# Side-chain variants of a nanobody against a DUF4250 domain-containing protein

The target is a DUF4250 domain-containing protein from Gammaproteobacteria.

Target sequence: MHLSNKMLDTMDAFMLLSVVNMKLRNEYSNLTTLCNACDIDCNALQQKLHSIDMEYYPDSNQFR

Starting nanobody, numbered sequentially along the chain: QVQLQESGGGLVQPGGSLRLSCAASGFTLGDNDMYWVRQAPEKGLEWVSTILAIDGSIYYKDSVKGRFTVSRDNAKNTLYLQMNSLKPEDAAQYYCAKIIDDDDGDYEDYEDYIYRGQGTQVTVSS

Predicted starting complex, target first:
């Protein structure tokens, strides 16, 4: 199962937050690895989640 | 098995109130980000509200802020949506929802990540 750039464009930001955090918790050790594995624009991902005041914290491997 | 059952919909006049309930089984509500979404005829799913598992923070679509209130009763494993000052534009089938990770599937659309119940109908008419 892969996140895609289409999902980045169309998914509500809070739903995207839940999907990303679930995959970071369960499948990927860091954000860069997730973005590379799914072939998604990591800057666009971070910008979308930043629009709802969420930032990536490496120590917990989660957006908060 | 994971189940969500919505109830509490009905017919109200503009300005009226309804309280929707979402009974969950097969998982702990408080451990999951939960959503209220709605769907009007011939339209896609529309996000209404989110309650985050991490700290219980609640967020609303701008058009419902101040009119809708989400709450959660962890002892009953039930999510609520109190809807006040209802408008015709709020008429829709309402669902509570959670995001799923289906390792067996290769999904193309984000709606395939959303698990929801059968929904409950809210109708607003003068």
């Amino acid at each position: 199962m892969h996140l895609s750039n289409k999902m980045l464009d169309t998914m509500d930001a809070f739903m995207l937050l839940s999907v990303v955090n679930m995959k970071l918790r369960n499948e990927y050790s860091n954000l860069t690895t997730l973005c590379n594995a799914c072939d998604i624009d990591c800057n666009a991902l971070q910008q979308k989640l930043h629009s709802i005041d969420m930032e990536y914290y490496p120590d917990s491997n989660q957006f908060r | 098995q994971v189940q969500l059952q919505e109830s509490g919909g009905g017919l109200v006049q503009p300005g009226g109130s309804l309280r929707l309930s979402c009974a969950a089984s097969g998982f702990t509500l408080g451990d999951n980000d939960m959503y209220w979404v709605r769907q009007a005829p011939e339209k896609g799913l529309e996000w209404v509200s989110t309650i985050l598992a991490i700290d219980g923070s609640i967020y609303y679509k701008d058009s419902v802020k101040g009119r809708f209130t989400v709450s959660r009763d962890n002892a009953k494993n039930t999510l609520y949506l109190q809807m006040n000052s209802l408008k015709p534009e709020d008429a829709a089938q309402y669902y509570c929802a959670k995001i799923i990770d289906d390792d067996d599937g290769d999904y193309e659309d984000y709606e395939d990540y959303i698990y929801r119940g059968q929904g409950t109908q809210v109708t607003v008419s003068s």

All structures and binding effects described here are computed predictions, not measurements.

## 1. Gly105Trp/Tyr107Trp

With the starting design as the baseline, Gly105Trp/Tyr107Trp gives equivalent predicted binding and is set aside. In CDR3, Gly105 only grazes target Met1, while Tyr107 rests against it. Trp105 covers target Met1 and Lys23, and Trp107 spreads over Met1, His2, Leu3, Met7 and Val19. However, binder Asp101 and Tyr113 lose their hold on the target's N-terminus, which may cancel the benefit of the larger rings.

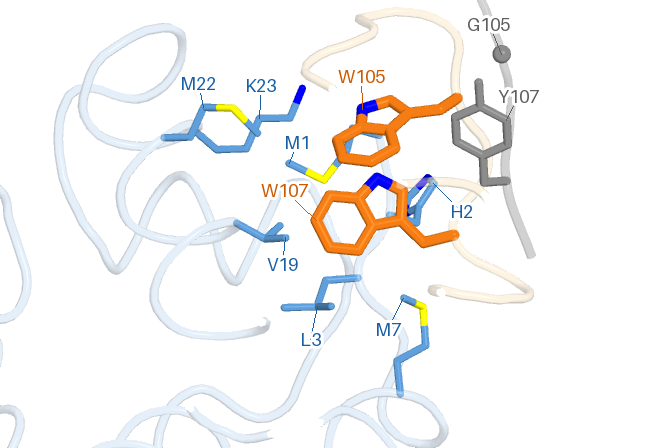
Gly105Trp/Tyr107Trp, with old side chains in gray, new ones in orange, and target residues, including Met1, Met7 and Lys23, in blue. In every panel, a dashed line is a polar contact in that particular model; the text counts only contacts that most of the models share.

## 2. Asp106Tyr

Following Asp106Tyr, predicted binding is essentially unaltered, and the baseline stands. Neither side chain at this CDR3 position engages the target steadily, so the ring appears to find no partner. Binder Tyr107 also loses its packing against target Met1.

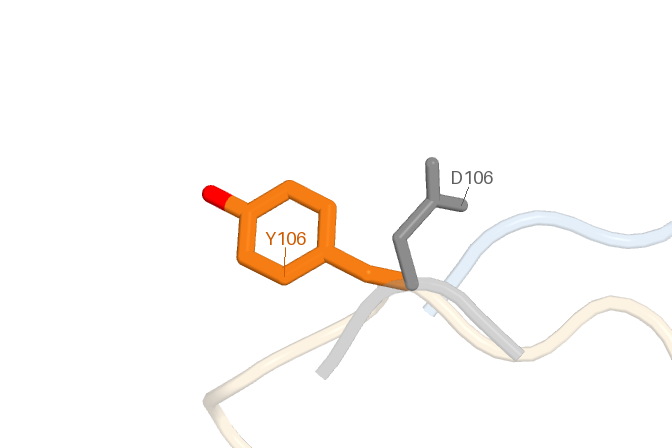
Asp106Tyr, with no target residue near enough to be drawn.

## 3. Tyr59Leu

In comparison to the baseline, the binder carrying Tyr59Leu shows a loss of predicted affinity. Tyr59, in CDR2, lies against target Phe14. The variant cannot be placed reliably, but leucine plausibly offers a poorer surface to phenylalanine than another aromatic ring does.

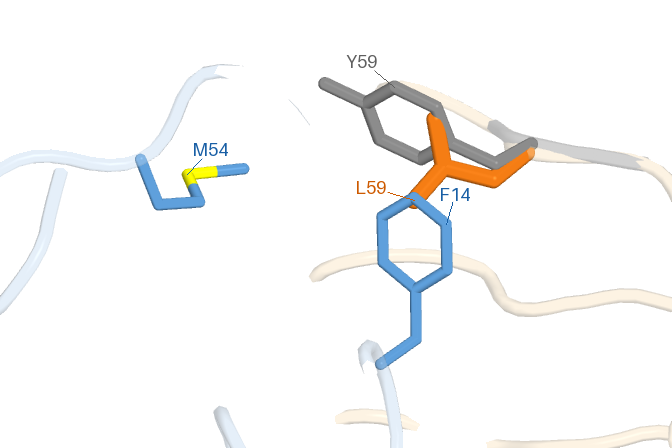
Tyr59Leu overlaid on the baseline pose, beside target Phe14 and Met54.

## 4. Asp33Arg/Tyr110Leu

Against the baseline, the Asp33Arg/Tyr110Leu variant loses heavily on predicted affinity. Asp33 in CDR1 hydrogen-bonds to target Ser18, and Tyr110 in CDR3 contacts target Met11 and Met15. The variant has no dependable pose. A long cation may disrupt the hydrogen bond, and leucine may cover the methionines less well, but these effects cannot be separated.

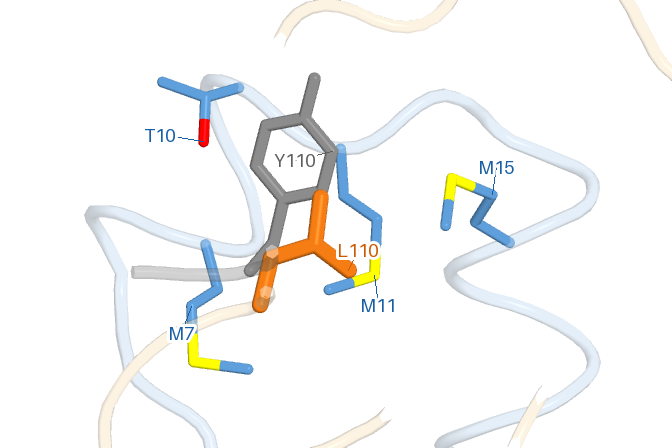
Tyr110Leu with target Met7, Thr10, Met11 and Met15.

## 5. Glu108Thr

The Glu108Thr mutation spares predicted affinity but is not retained. Glu108 in CDR3 only brushes target Lys6, and threonine makes no lasting contact, suggesting that the charge contributes little in this baseline. Binder Asp101 loses its packing on target Met1 without evident cost.

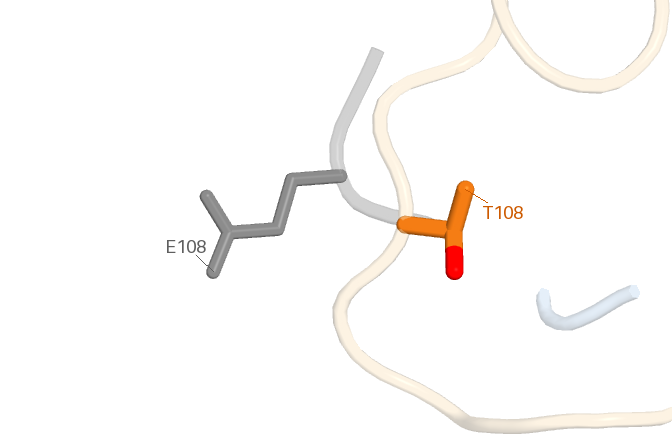
Glu108Thr, with no target residue within drawing range.

## 6. Leu52Ile

Leu52Ile gives better predicted binding than the baseline and replaces it. Packing at this CDR2 position shifts along a target helix from Leu17 to Ser18. Binder Asp101 and Tyr107 release target Met1, while binder Asp103 no longer lies near target Glu27. A better fit of the β-branched side chain, or reduced repulsion between acids, could explain the gain.

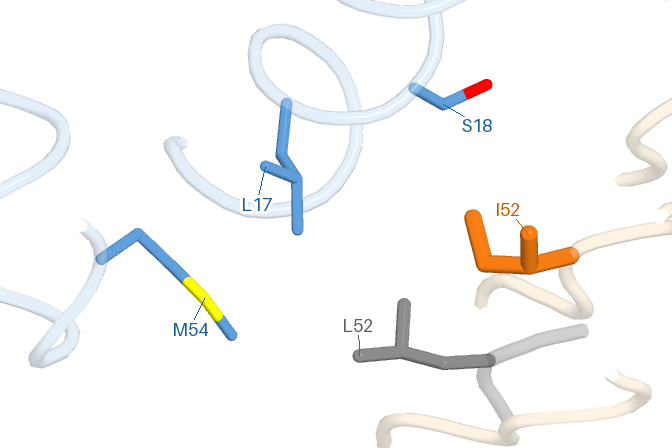
Leu52Ile with target Leu17, Ser18 and Met54.

## 7. Asp106Tyr/Tyr113Arg

Following Asp106Tyr/Tyr113Arg, predicted binding is enhanced, and both CDR3 mutations join the baseline. Tyr106 packs against target His2, where aspartate had no stable partner. Arg113 keeps the tyrosine's contact with target Met1 but gives up Met7. Asp106Tyr alone is neutral in variant 2, but that background lacks Ile52, so neither mutation can be credited individually.

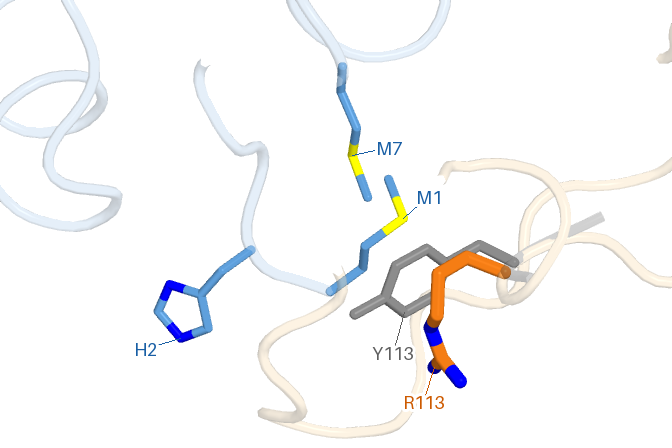
Tyr113Arg with target Met1, His2 and Met7.

## 8. Tyr35Leu

Compared with the baseline, the binder carrying Tyr35Leu shows a large loss of predicted affinity. Tyr35 in CDR1 contacts target Met15 and Ser18 and hydrogen-bonds to the serine. Leucine, shorter and without a hydroxyl, retains only Met15. Binder Asp33 and Ile52 also lose the serine, although binder Ile99 gains target Met22. The tyrosine thus appears to support a whole cluster of contacts.

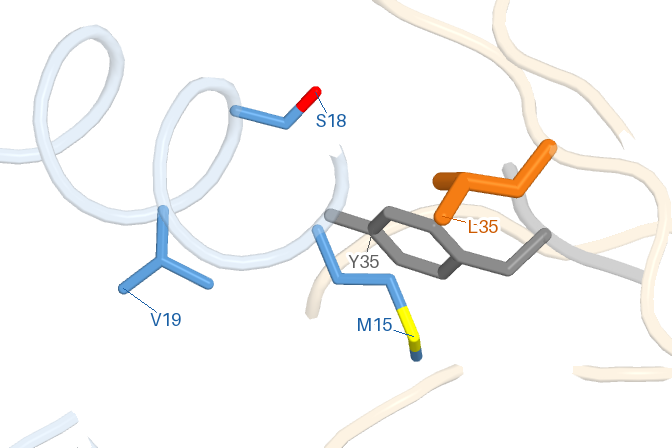
Tyr35Leu with target Met15, Ser18 and Val19.

## 9. Ile100Tyr/Arg113Trp

Against the baseline, the Ile100Tyr/Arg113Trp variant loses on computed affinity. Either residue at CDR3 position 100 merely skims target Met1. Trp113 keeps the arginine's contact with that methionine and adds target Met7. These contacts do not explain the decline.

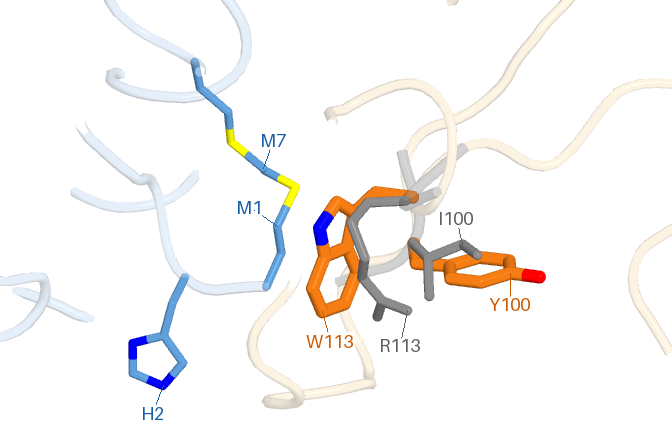
Ile100Tyr/Arg113Trp with target Met1, His2 and Met7.

## 10. Thr50Trp

The Thr50Trp mutation severely compromises predicted affinity. Thr50 in CDR2 lightly touches target Phe14, Met15 and Ser18, and the variant yields no trustworthy complex. The threonine probably occupies a space too tight for an indole ring, so sparse contact need not mean room to grow.

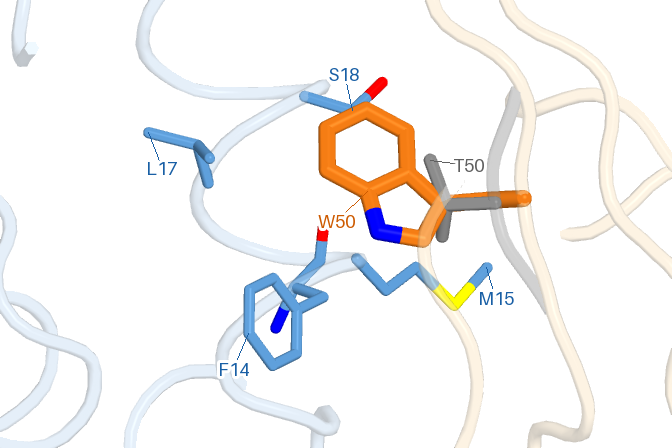
Thr50Trp overlaid on the baseline pose, with target Phe14, Met15, Leu17 and Ser18.

## 11. Gly105Glu

Gly105Glu gives better predicted binding than the baseline and is carried forward. Both residues form a main-chain hydrogen bond with the backbone of target His2. The gains lie elsewhere in CDR3: Asp101 bonds to the backbone of target Met1, and Tyr106 packs against target Cys38 and bonds to its backbone. Replacing flexible glycine may favor a loop shape that positions these neighbors.

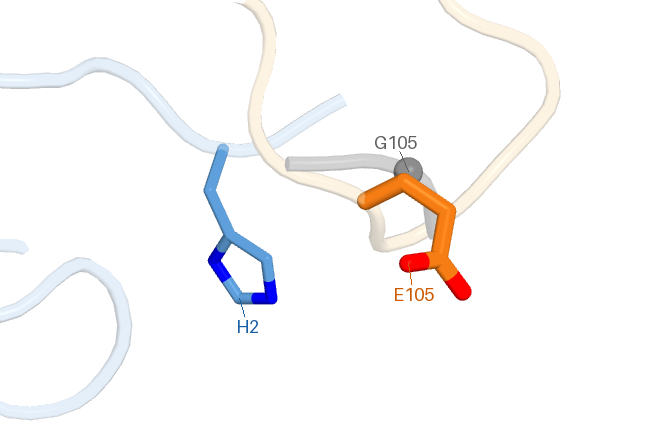
Gly105Glu beside target His2.

## 12. Tyr106Glu

Following Tyr106Glu, predicted binding is reduced, so tyrosine stays. Glutamate still touches target His2 but loses both packing and hydrogen bonding at Cys38. Binder Ile99 gains target Met1, apparently without compensating. The aromatic side chain seems better suited to bridging the target's N-terminus and the helix bearing Cys38.

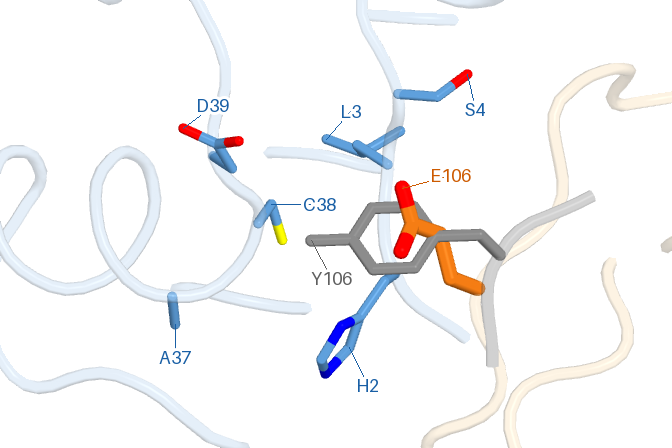
Tyr106Glu with target residues including His2, Ser4, Cys38 and Asp39.

## 13. Thr50Phe/Asp101Val

Relative to the baseline, the binder carrying Thr50Phe/Asp101Val shows a large loss of predicted affinity, and its pose is uncertain. Binder Asp101 ordinarily bonds to the backbone of target Met1, contacts Met22 and forms a salt bridge with Lys23, despite nearby Glu27. Valine cannot supply that polar chemistry, while phenylalanine may crowd the helix that Thr50 only grazes. Either change could be responsible.

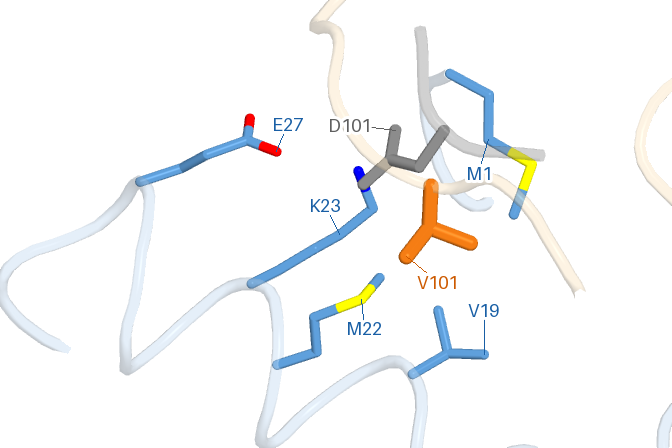
Asp101Val overlaid on the baseline pose, with target Met1, Val19, Met22, Lys23 and Glu27.

## 14. Asp101Glu

Against the baseline, the Asp101Glu variant loses on predicted affinity. Glutamate keeps target Met22 and escapes Glu27, but forfeits the Met1 hydrogen bond and the Lys23 salt bridge. Binder Asp104 and Tyr106 lose hydrogen bonds too, while CDR3 gains contacts with target Met1 and Ser4. Since charge is conserved, the shorter reach of aspartate probably matters.

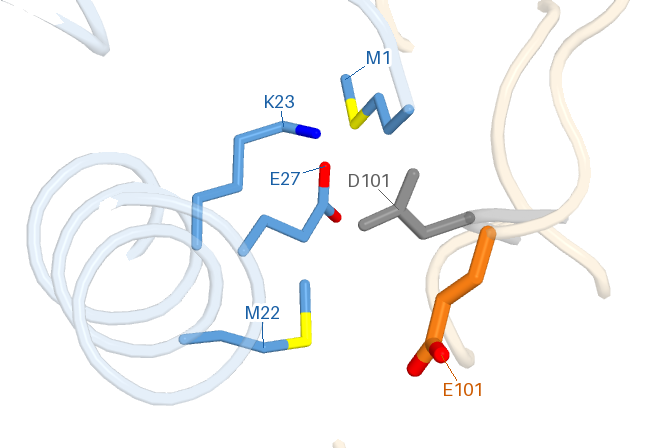
Asp101Glu with target Met1, Met22, Lys23 and Glu27.

## 15. Glu105Gly/Asp109Asn

The Glu105Gly/Asp109Asn pair spares predicted affinity, leaving the baseline in place. Gly105 keeps the backbone bond to target His2, and Asn109 replaces a salt bridge to target Lys6 with a hydrogen bond. Binder Glu108 also loses its bridge to that lysine, and Tyr106 its bond to target Cys38. A new backbone bond from binder Tyr107 to target Ser4 may compensate, so the advantage of Glu105 could depend on context.

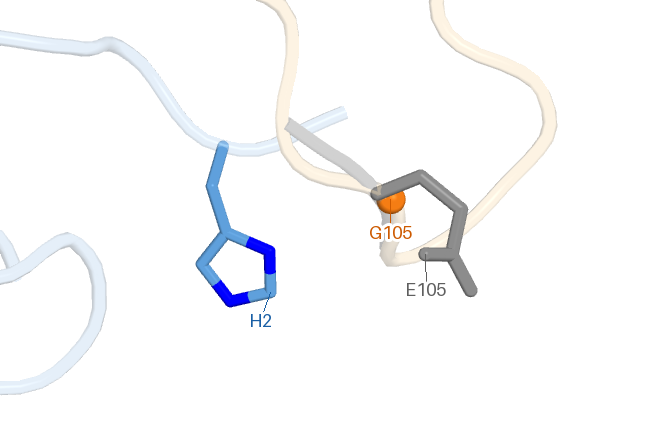
Glu105Gly beside target His2.

## 16. Tyr35Leu

Tyr35Leu, now made on the baseline containing Glu105, gives far worse predicted binding. The mutation removes the ring that meets target Met15 and the hydroxyl that bonds to Ser18, and this time no reliable pose emerges. The added CDR3 contacts apparently cannot substitute for this CDR1 anchor.

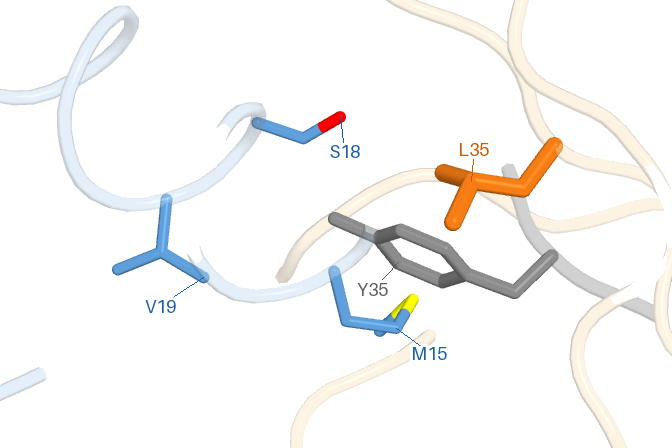
Tyr35Leu beside target Met15, Ser18 and Val19.

## 17. Ile99Val/Asp103Leu

Following Ile99Val/Asp103Leu, predicted binding is sharply reduced from the baseline. In CDR3, the smaller Val99 trades target Val19 for Met1. Leu103 loses the main-chain bond to target Met1 and lies against Glu27, an unpromising partner for a hydrocarbon. Binder Trp47 loses target Met15, and binder Asp104 its bond to target His2. New contacts at target Ser4 and Lys6 seem insufficient to offset this, and neither mutation can be blamed alone.

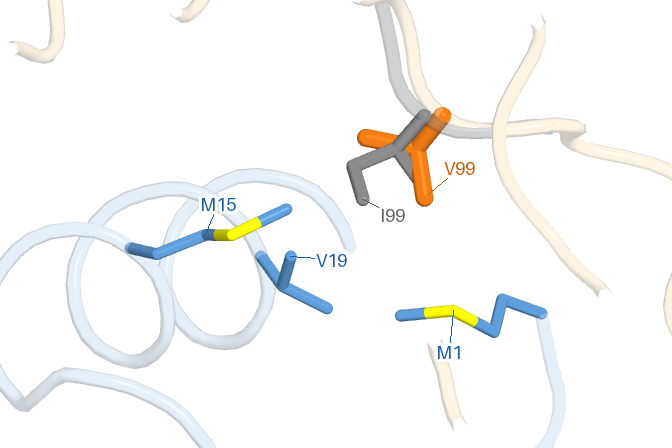
Ile99Val with target Met1, Met15 and Val19.

## What the target asks of a binder

The best design is variant 11, which carries Leu52Ile/Gly105Glu/Asp106Tyr/Tyr113Arg. Its interface is confidently modelled, and its predicted binding is far better than that of the start.

Final sequence: QVQLQESGGGLVQPGGSLRLSCAASGFTLGDNDMYWVRQAPEKGLEWVSTIIAIDGSIYYKDSVKGRFTVSRDNAKNTLYLQMNSLKPEDAAQYYCAKIIDDDDEYYEDYEDRIYRGQGTQVTVSS

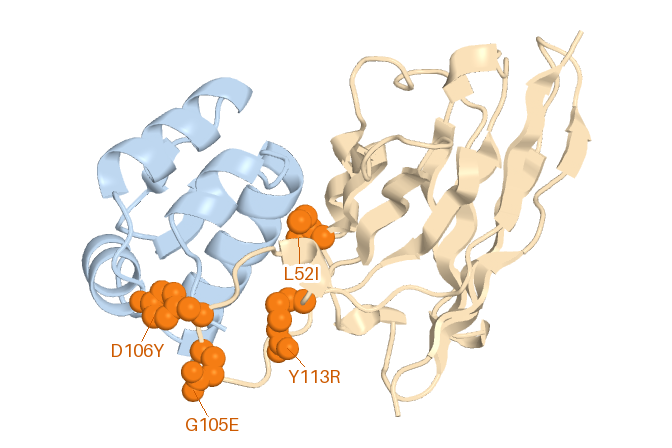
The final complex, with the target pale blue, the binder pale orange, and side chains that differ from the start as orange spheres.

Along the target helix bearing Phe14, Met15 and Ser18, the predictions favor aromatic packing around a hydrogen-bonded center. Binder Tyr35 and Asp33 bond to the serine, with isoleucine preferred to leucine at position 52. Binder Tyr59 and framework Trp47 cover target Phe14, while Tyr110 lies on the target's methionines and Ile99 on its Val19. Single mutations support the choices at positions 35, 52 and 59; the others rest on modelled contacts or paired changes.

In CDR3, the predictions favor a loop whose backbone pairs with target Met1 and His2. It carries a short acid at position 101 facing target Lys23, glutamate at 105, and tyrosine at 106 reaching target Cys38. Binder Arg113 rests on target Met1, and acids at 108 and 109 meet target Lys6, although those salt bridges appear replaceable.

The predictions disfavor bulky rings at binder position 50, leucine at 35 or 59, and glutamate at 101 or 106. They also disfavor the pairs Asp33Arg/Tyr110Leu and Ile99Val/Asp103Leu. The variants that add tryptophan to CDR3 gain local contacts without gaining predicted affinity, which suggests that the fit of the whole loop matters more than extra bulk.